Scientist: The target is the Lcl C-terminal domain-containing protein from Tenderia.

Target sequence: MLSVPAMAQTCDDDKVASAPTSRFKQGNGETVTDSKTGLTWLRCGLGMRWDGASCTGQTLTYDWHSAQRAIEELNRAKRGGRSDWRLPTAAELQSIVETQCFKPAINLDVFPYTPESGFWTDTEAAGFNPRAMIIHFIHGGEYVANKNQSWRVRPVAD

Starting minibinder sequence: MSDDEYKYVELYVRDLDTGEPFPLGRFSGLNPKLDTILEVVRELVKDSDNFELEIRIIRKKKKK

Colleague: All structures and effects on binding described here are computed predictions, not measurements.

Scientist: What happens with E20D, N31Q, I37E and E43G together in the binder?

Colleague: This candidate is expected to reduce affinity. In the starting design, E43 on the binder's first helix hydrogen bonds to target H136 and rests against W151, while the other three residues only graze the target. Glycine removes that side chain and tends to weaken helices, which may contribute. The candidate has no reliable bound pose, though, so its contacts cannot be read.

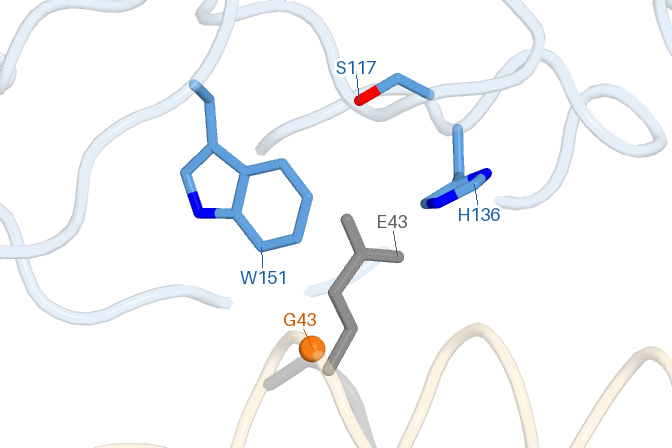
E43G near target S117, H136 and W151, with the old side chain in gray, the new in orange and target residues in blue. These views use one predicted model apiece and draw its polar contacts as dashes; a bond that most other predictions lack is treated as absent in the text.

Scientist: What about N50D, in a binder loop?

Colleague: Affinity is expected to stay about the same. N50 has no lasting target contact, and the negatively charged D50 forms a salt bridge with target R131. An exposed ion pair may barely repay the cost of displacing water. The starting design remains the running best.

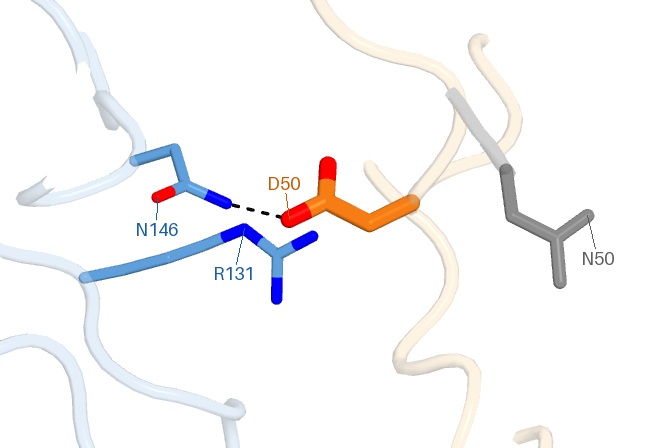
N50D near target R131 and N146, with the old binder overlaid on the new pose.

Scientist: And V9I, F22Y, F27M and T36S?

Colleague: Together they are expected to enhance affinity, and all four enter the running best. On the binder's first helix, S36 keeps threonine's contact with target I138 and now hydrogen bonds to H139. On the second strand, M27 covers target H139, G141 and Y143 as phenylalanine did, while Y22 stays against R131 but loses V144. Position 9, on the first strand, makes no stable contact either way. The new hydrogen bond is a plausible benefit, but no substitution is isolated.

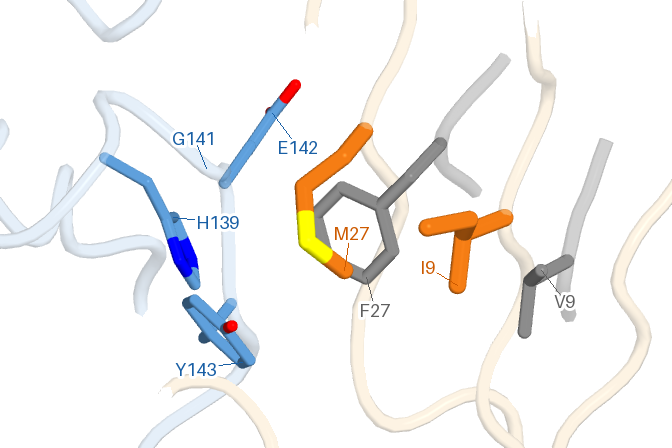
F27M and V9I, with target H139, G141, E142 and Y143.

Scientist: How do L24M, L30M, I37V and E43K fare?

Colleague: They are expected to reduce affinity. Binder M24 keeps the backbone hydrogen bond to target V144, M30 still touches T99, and V37 stays peripheral. The clearest change is the charge reversal at binder position 43: lysine makes a backbone-mediated hydrogen bond with target Q149 but gives up glutamate's contacts with H136 and W151. That loss may explain the result, although the other substitutions could contribute.

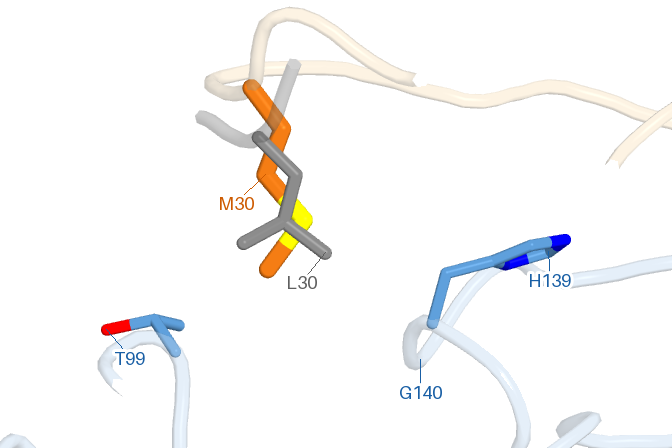
L30M beside target T99, H139 and G140.

Scientist: What does L30E do alone?

Colleague: A reduction in affinity is expected. Leucine in this binder loop leans on target T99, whereas glutamate finds no consistent partner. Losing that small nonpolar contact seems to go uncompensated in this design, and L30 stays.

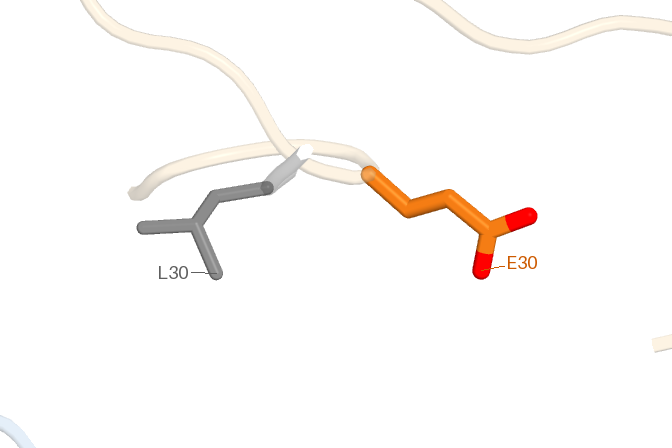
L30E, with the old binder overlaid on the new pose.

Scientist: And P21A, on the binder's second strand?

Colleague: That is expected to enhance affinity, so it joins the running best. Neither residue holds a contact with the target, but neighboring binder E20 gains a hydrogen bond to target N129. Proline restricts the backbone and lacks an amide hydrogen, so alanine may let the strand settle more favorably.

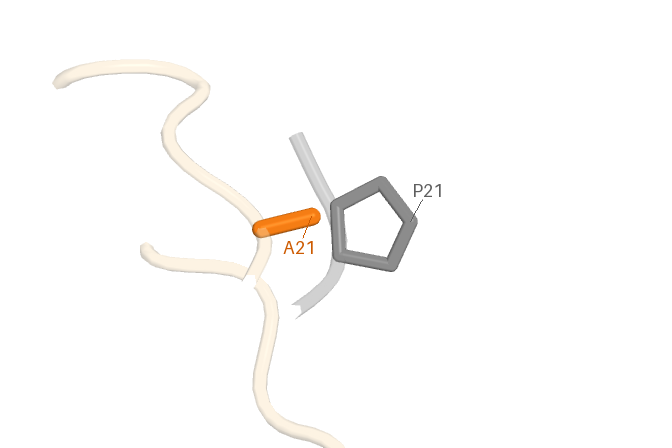
Close-up of P21A in the binder.

Scientist: What comes of A21R, P23V, E39F and L44S?

Colleague: Affinity is expected to fall sharply. Binder L44, on the first helix, nestles among target Y143, A145 and W151. Small, polar serine loses that packing and retains only the backbone hydrogen bond with Q149. Binder F39 makes closer contact than glutamate did, against target H136 and I138, while positions 21 and 23 still contribute little directly. Emptying the hydrophobic site at 44 is a likely cause, though it is not tested alone.

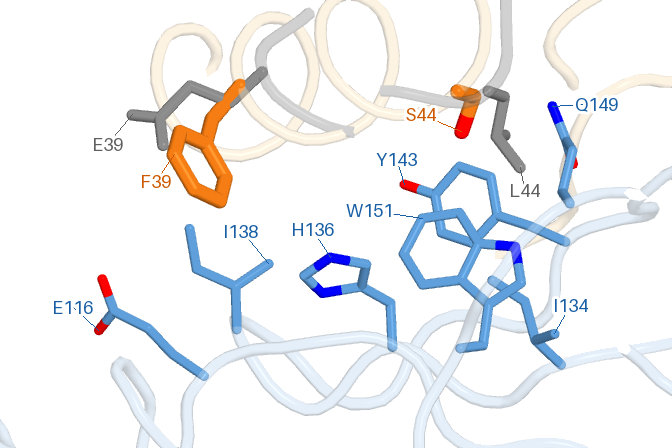
L44S and E39F, with target I134, H136, I138, Y143, Q149 and W151 among the surrounding residues.

Scientist: How about K33T, in the loop before the binder's first helix?

Colleague: It is expected to enhance affinity and is carried into the running best. Neither lysine nor threonine engages the target in a sustained way, so the contacts do not explain the gain.

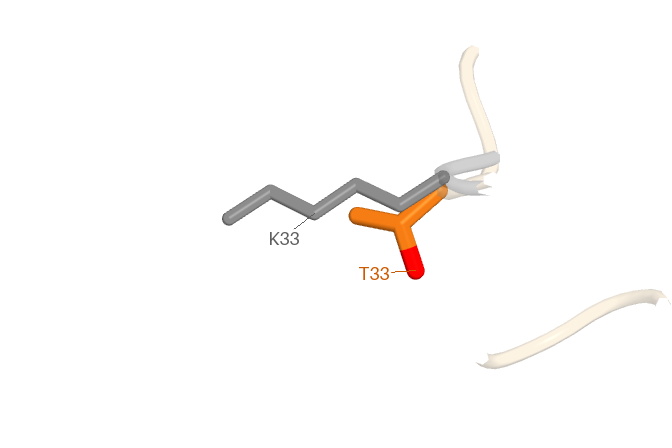
Close-up of K33T in the binder.

Scientist: Does P23Q change anything?

Colleague: Essentially no change in affinity is expected. Both residues, on the binder's second strand, only brush target V144. Binder Y22 picks up contact with V144, apparently to little effect, and P23 stays.

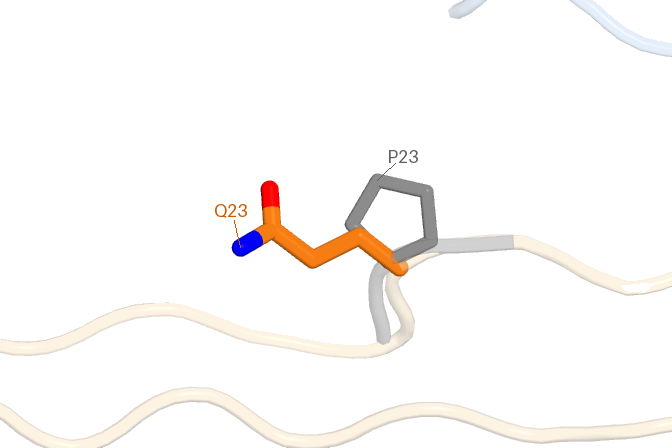
Close-up of P23Q in the binder.

Scientist: What about L44M?

Colleague: This substitution is expected to reduce affinity. Methionine keeps leucine's contacts with target Y143, A145, W151 and Q149 and also reaches I134, but binder S36 loses its contact with I138. The longer, more flexible side chain may shift how the helix sits, so reaching further need not mean fitting better.

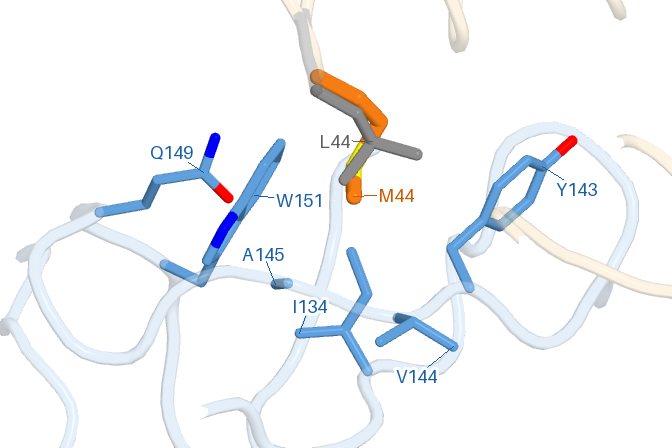
L44M among target I134, Y143, V144, A145, Q149 and W151.

Scientist: And P32A, in the binder loop?

Colleague: It is expected to leave affinity roughly unchanged. Alanine lies against target H139 just as proline does, suggesting that a small nonpolar side chain is enough here. The running best keeps P32.

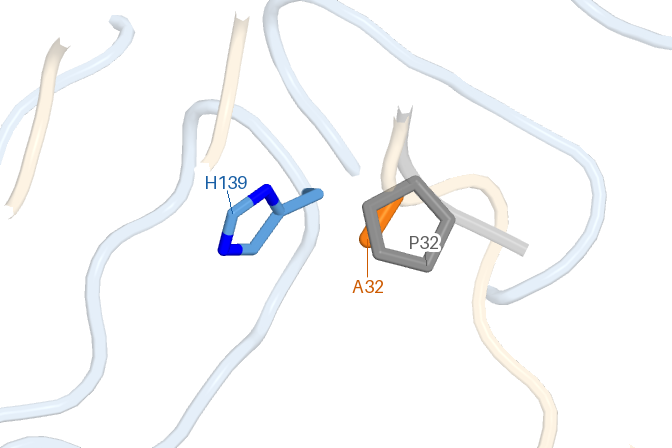
P32A beside target H139.

Scientist: What does L30E do now that the binder carries A21 and T33?

Colleague: This time, little change in affinity is expected. Glutamate gives up leucine's contacts with target T99 and G140, and binder M27 loses G141. However, binder N31 now hydrogen bonds to the backbones of target T99 and C101 and rests on F102. Those gains may offset the losses, showing how a substitution's effect can depend on the surrounding design. L30 is retained.

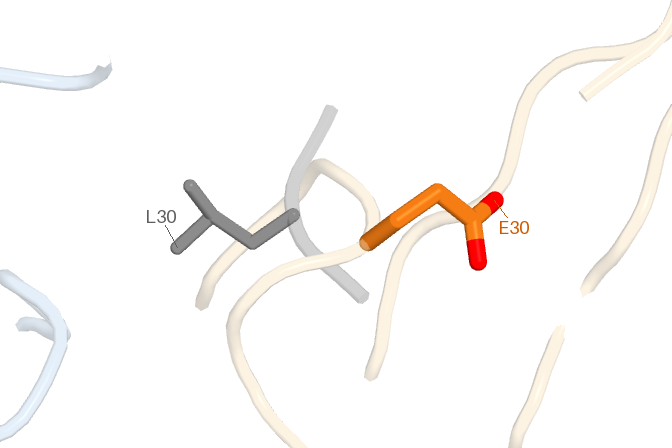
L30E in the binder carrying A21 and T33, with the old binder overlaid on the new pose.

Scientist: How does the candidate with L11F, E20R, Y22F and G25L do?

Colleague: It is expected to reduce affinity greatly. In the running best, binder E20 forms a salt bridge with target R131. Arginine puts a like charge there and only skims F128 and N129. On the first strand, F11 loses leucine's contact with target Y143, and on the second, M27 loses H139. Binder L24 and L25 gain packing against Y143, and F22 stays on R131, but that is evidently insufficient. The charge reversal is one likely contributor.

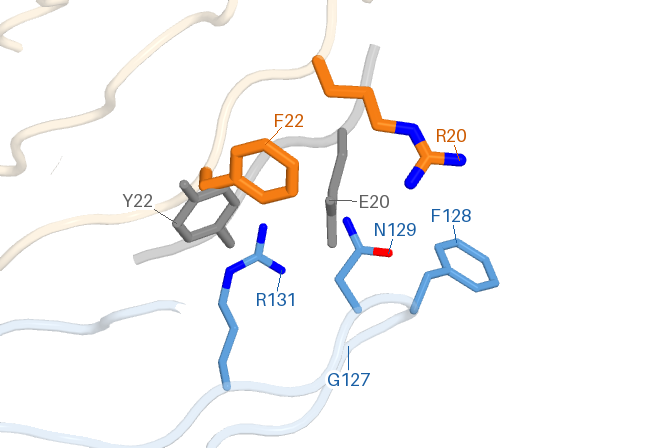
E20R and Y22F near target G127, F128, N129 and R131.

Scientist: And E20D, Y22K, L24M and N31H?

Colleague: A large drop in affinity is expected. The shorter binder D20 hydrogen bonds to target N129 instead of pairing with R131, and positively charged K22 hardly meets the arginine that tyrosine lay against. M24 keeps its backbone bond, and H31 remains marginal. Binder L30 also loses target G140, and L44 loses A145. Weakening both contacts with R131 probably matters, though the effects cannot be separated.

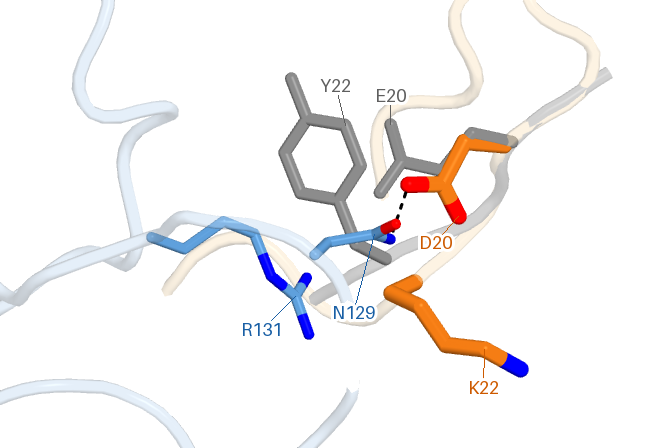
E20D and Y22K near target N129 and R131, with the old binder overlaid on the new pose.

Scientist: What about L11F, G29V, N31L and S36P?

Colleague: These are expected to reduce affinity substantially. Binder P36 still touches target I138 but has no hydroxyl to bond with H139. In the loop, L31 gains target F102 and H139, yet V29 loses glycine's faint contact with T99, and binder M27, L30 and P32 lose G141, G140 and H139, respectively. F11 stays on target Y143 this time. Replacing a flexible glycine and adding a proline may together reshape this stretch.

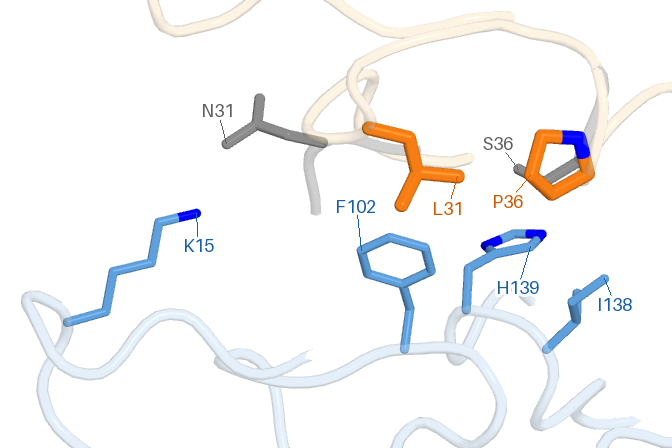
S36P and N31L near target K15, F102, I138 and H139.

Scientist: How about R26K, on the binder's second strand?

Colleague: Affinity is expected to be much the same. Lysine still lies against target E142 and preserves the backbone hydrogen bond, although arginine's salt bridge disappears. The strand pairing may matter more than that ion pair. R26 stays.

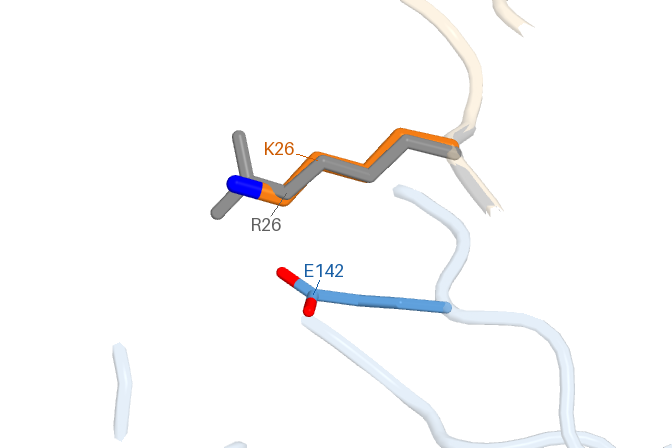
R26K beside target E142.

Scientist: And E20G by itself?

Colleague: It is expected to reduce affinity. Glycine loses the salt bridge to target R131 and makes no contact in its place. This single substitution supports a role for the binder's glutamate, though added backbone flexibility could also play a part.

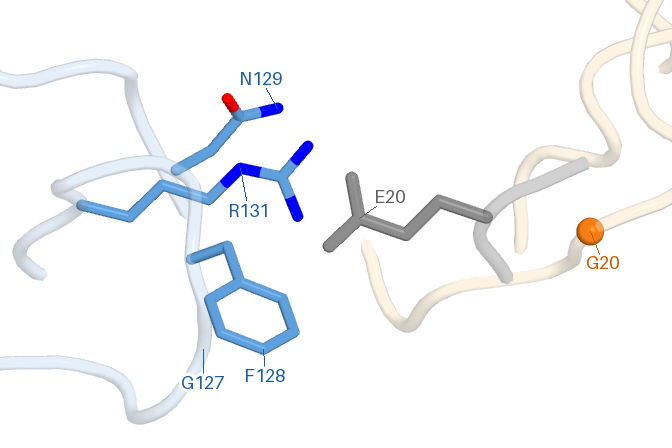
E20G near target G127, F128, N129 and R131.

Scientist: What happens with Y22D, D35E, S36T and L44F?

Colleague: Affinity is expected to drop steeply. Binder D22 forms a salt bridge with target R131, but E20 loses its own. On the helix, T36 lacks serine's hydrogen bond to target H139, and bulky F44 adds I134 to its packing but loses the backbone bond with Q149. Binder E35 only grazes target K103, while E39 gains a salt bridge to it. The new ion pairs apparently cannot make up for a disturbed helix fit, although no single cause is established.

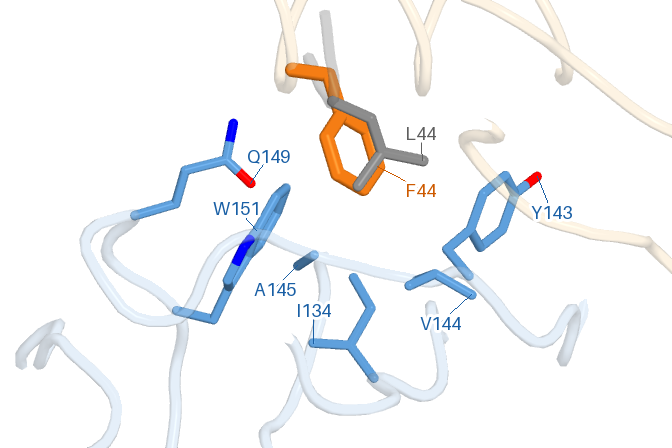
L44F among target I134, Y143, V144, A145, Q149 and W151.

Scientist: And P32E?

Colleague: That is expected to reduce affinity. Glutamate still touches target H139, but binder M27 loses G141 and L30 loses G140. Since alanine is tolerated, the trouble probably lies in glutamate's charge or length more than in losing proline.

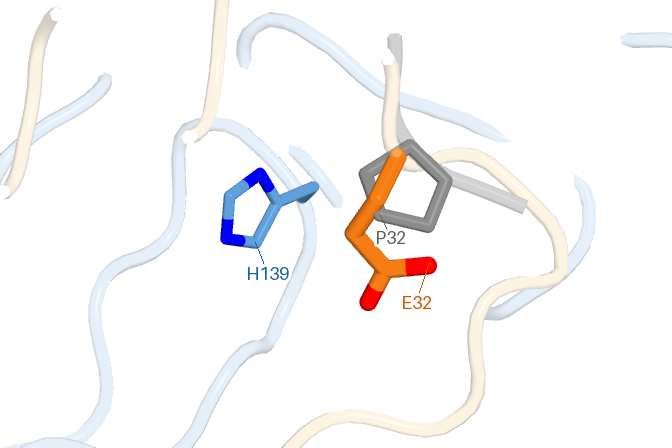
P32E beside target H139.

Scientist: Which design comes out best overall?

Colleague: The one carrying V9I, P21A, F22Y, F27M, K33T and T36S. Its interface is predicted with confidence, and together these substitutions are expected to enhance affinity greatly over the start.

Final sequence: MSDDEYKYIELYVRDLDTGEAYPLGRMSGLNPTLDSILEVVRELVKDSDNFELEIRIIRKKKKK

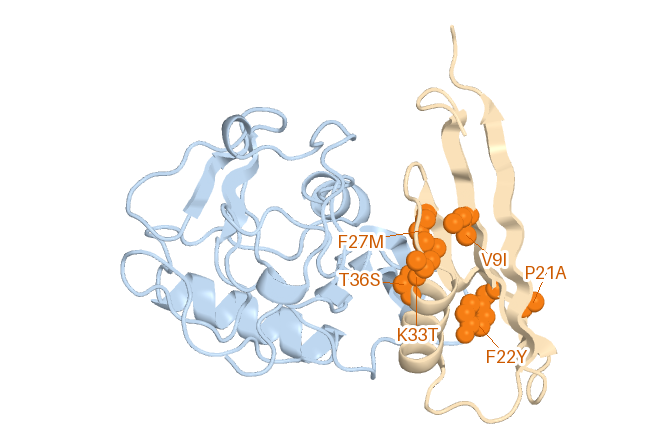
The final complex, with the target pale blue, the binder pale orange and side chains that differ from the start as orange spheres.

Scientist: So what does this target want from a binder?

Colleague: The predictions favor a strand that pairs with the target's backbone, through binder positions 24 and 26 to V144 and E142, with arginine or lysine at 26. Target R131 is best met by glutamate at binder position 20 and an aromatic side chain at 22. Nonpolar binder L11, M27 and L30 cover the target's Y143, H139 to G141, and T99, while a small nonpolar residue at 32 suits H139.

On the helix, they favor serine at 36 to bond with target H139, valine at 40 against H136 and Y143, glutamate at 43 for H136 and W151, and leucine at 44 among Y143, A145 and W151. Away from direct contact, they prefer alanine at 21 and threonine at 33.

They argue against removing the glutamate at 20, putting glutamate at 32, or replacing leucine at 44, even with methionine. More tentatively, because the evidence comes from combined substitutions, they disfavor positive charge near target R131 and giving up binder S36 or E43. An added salt bridge or nonpolar contact is not enough for a predicted gain, especially when existing contacts slip.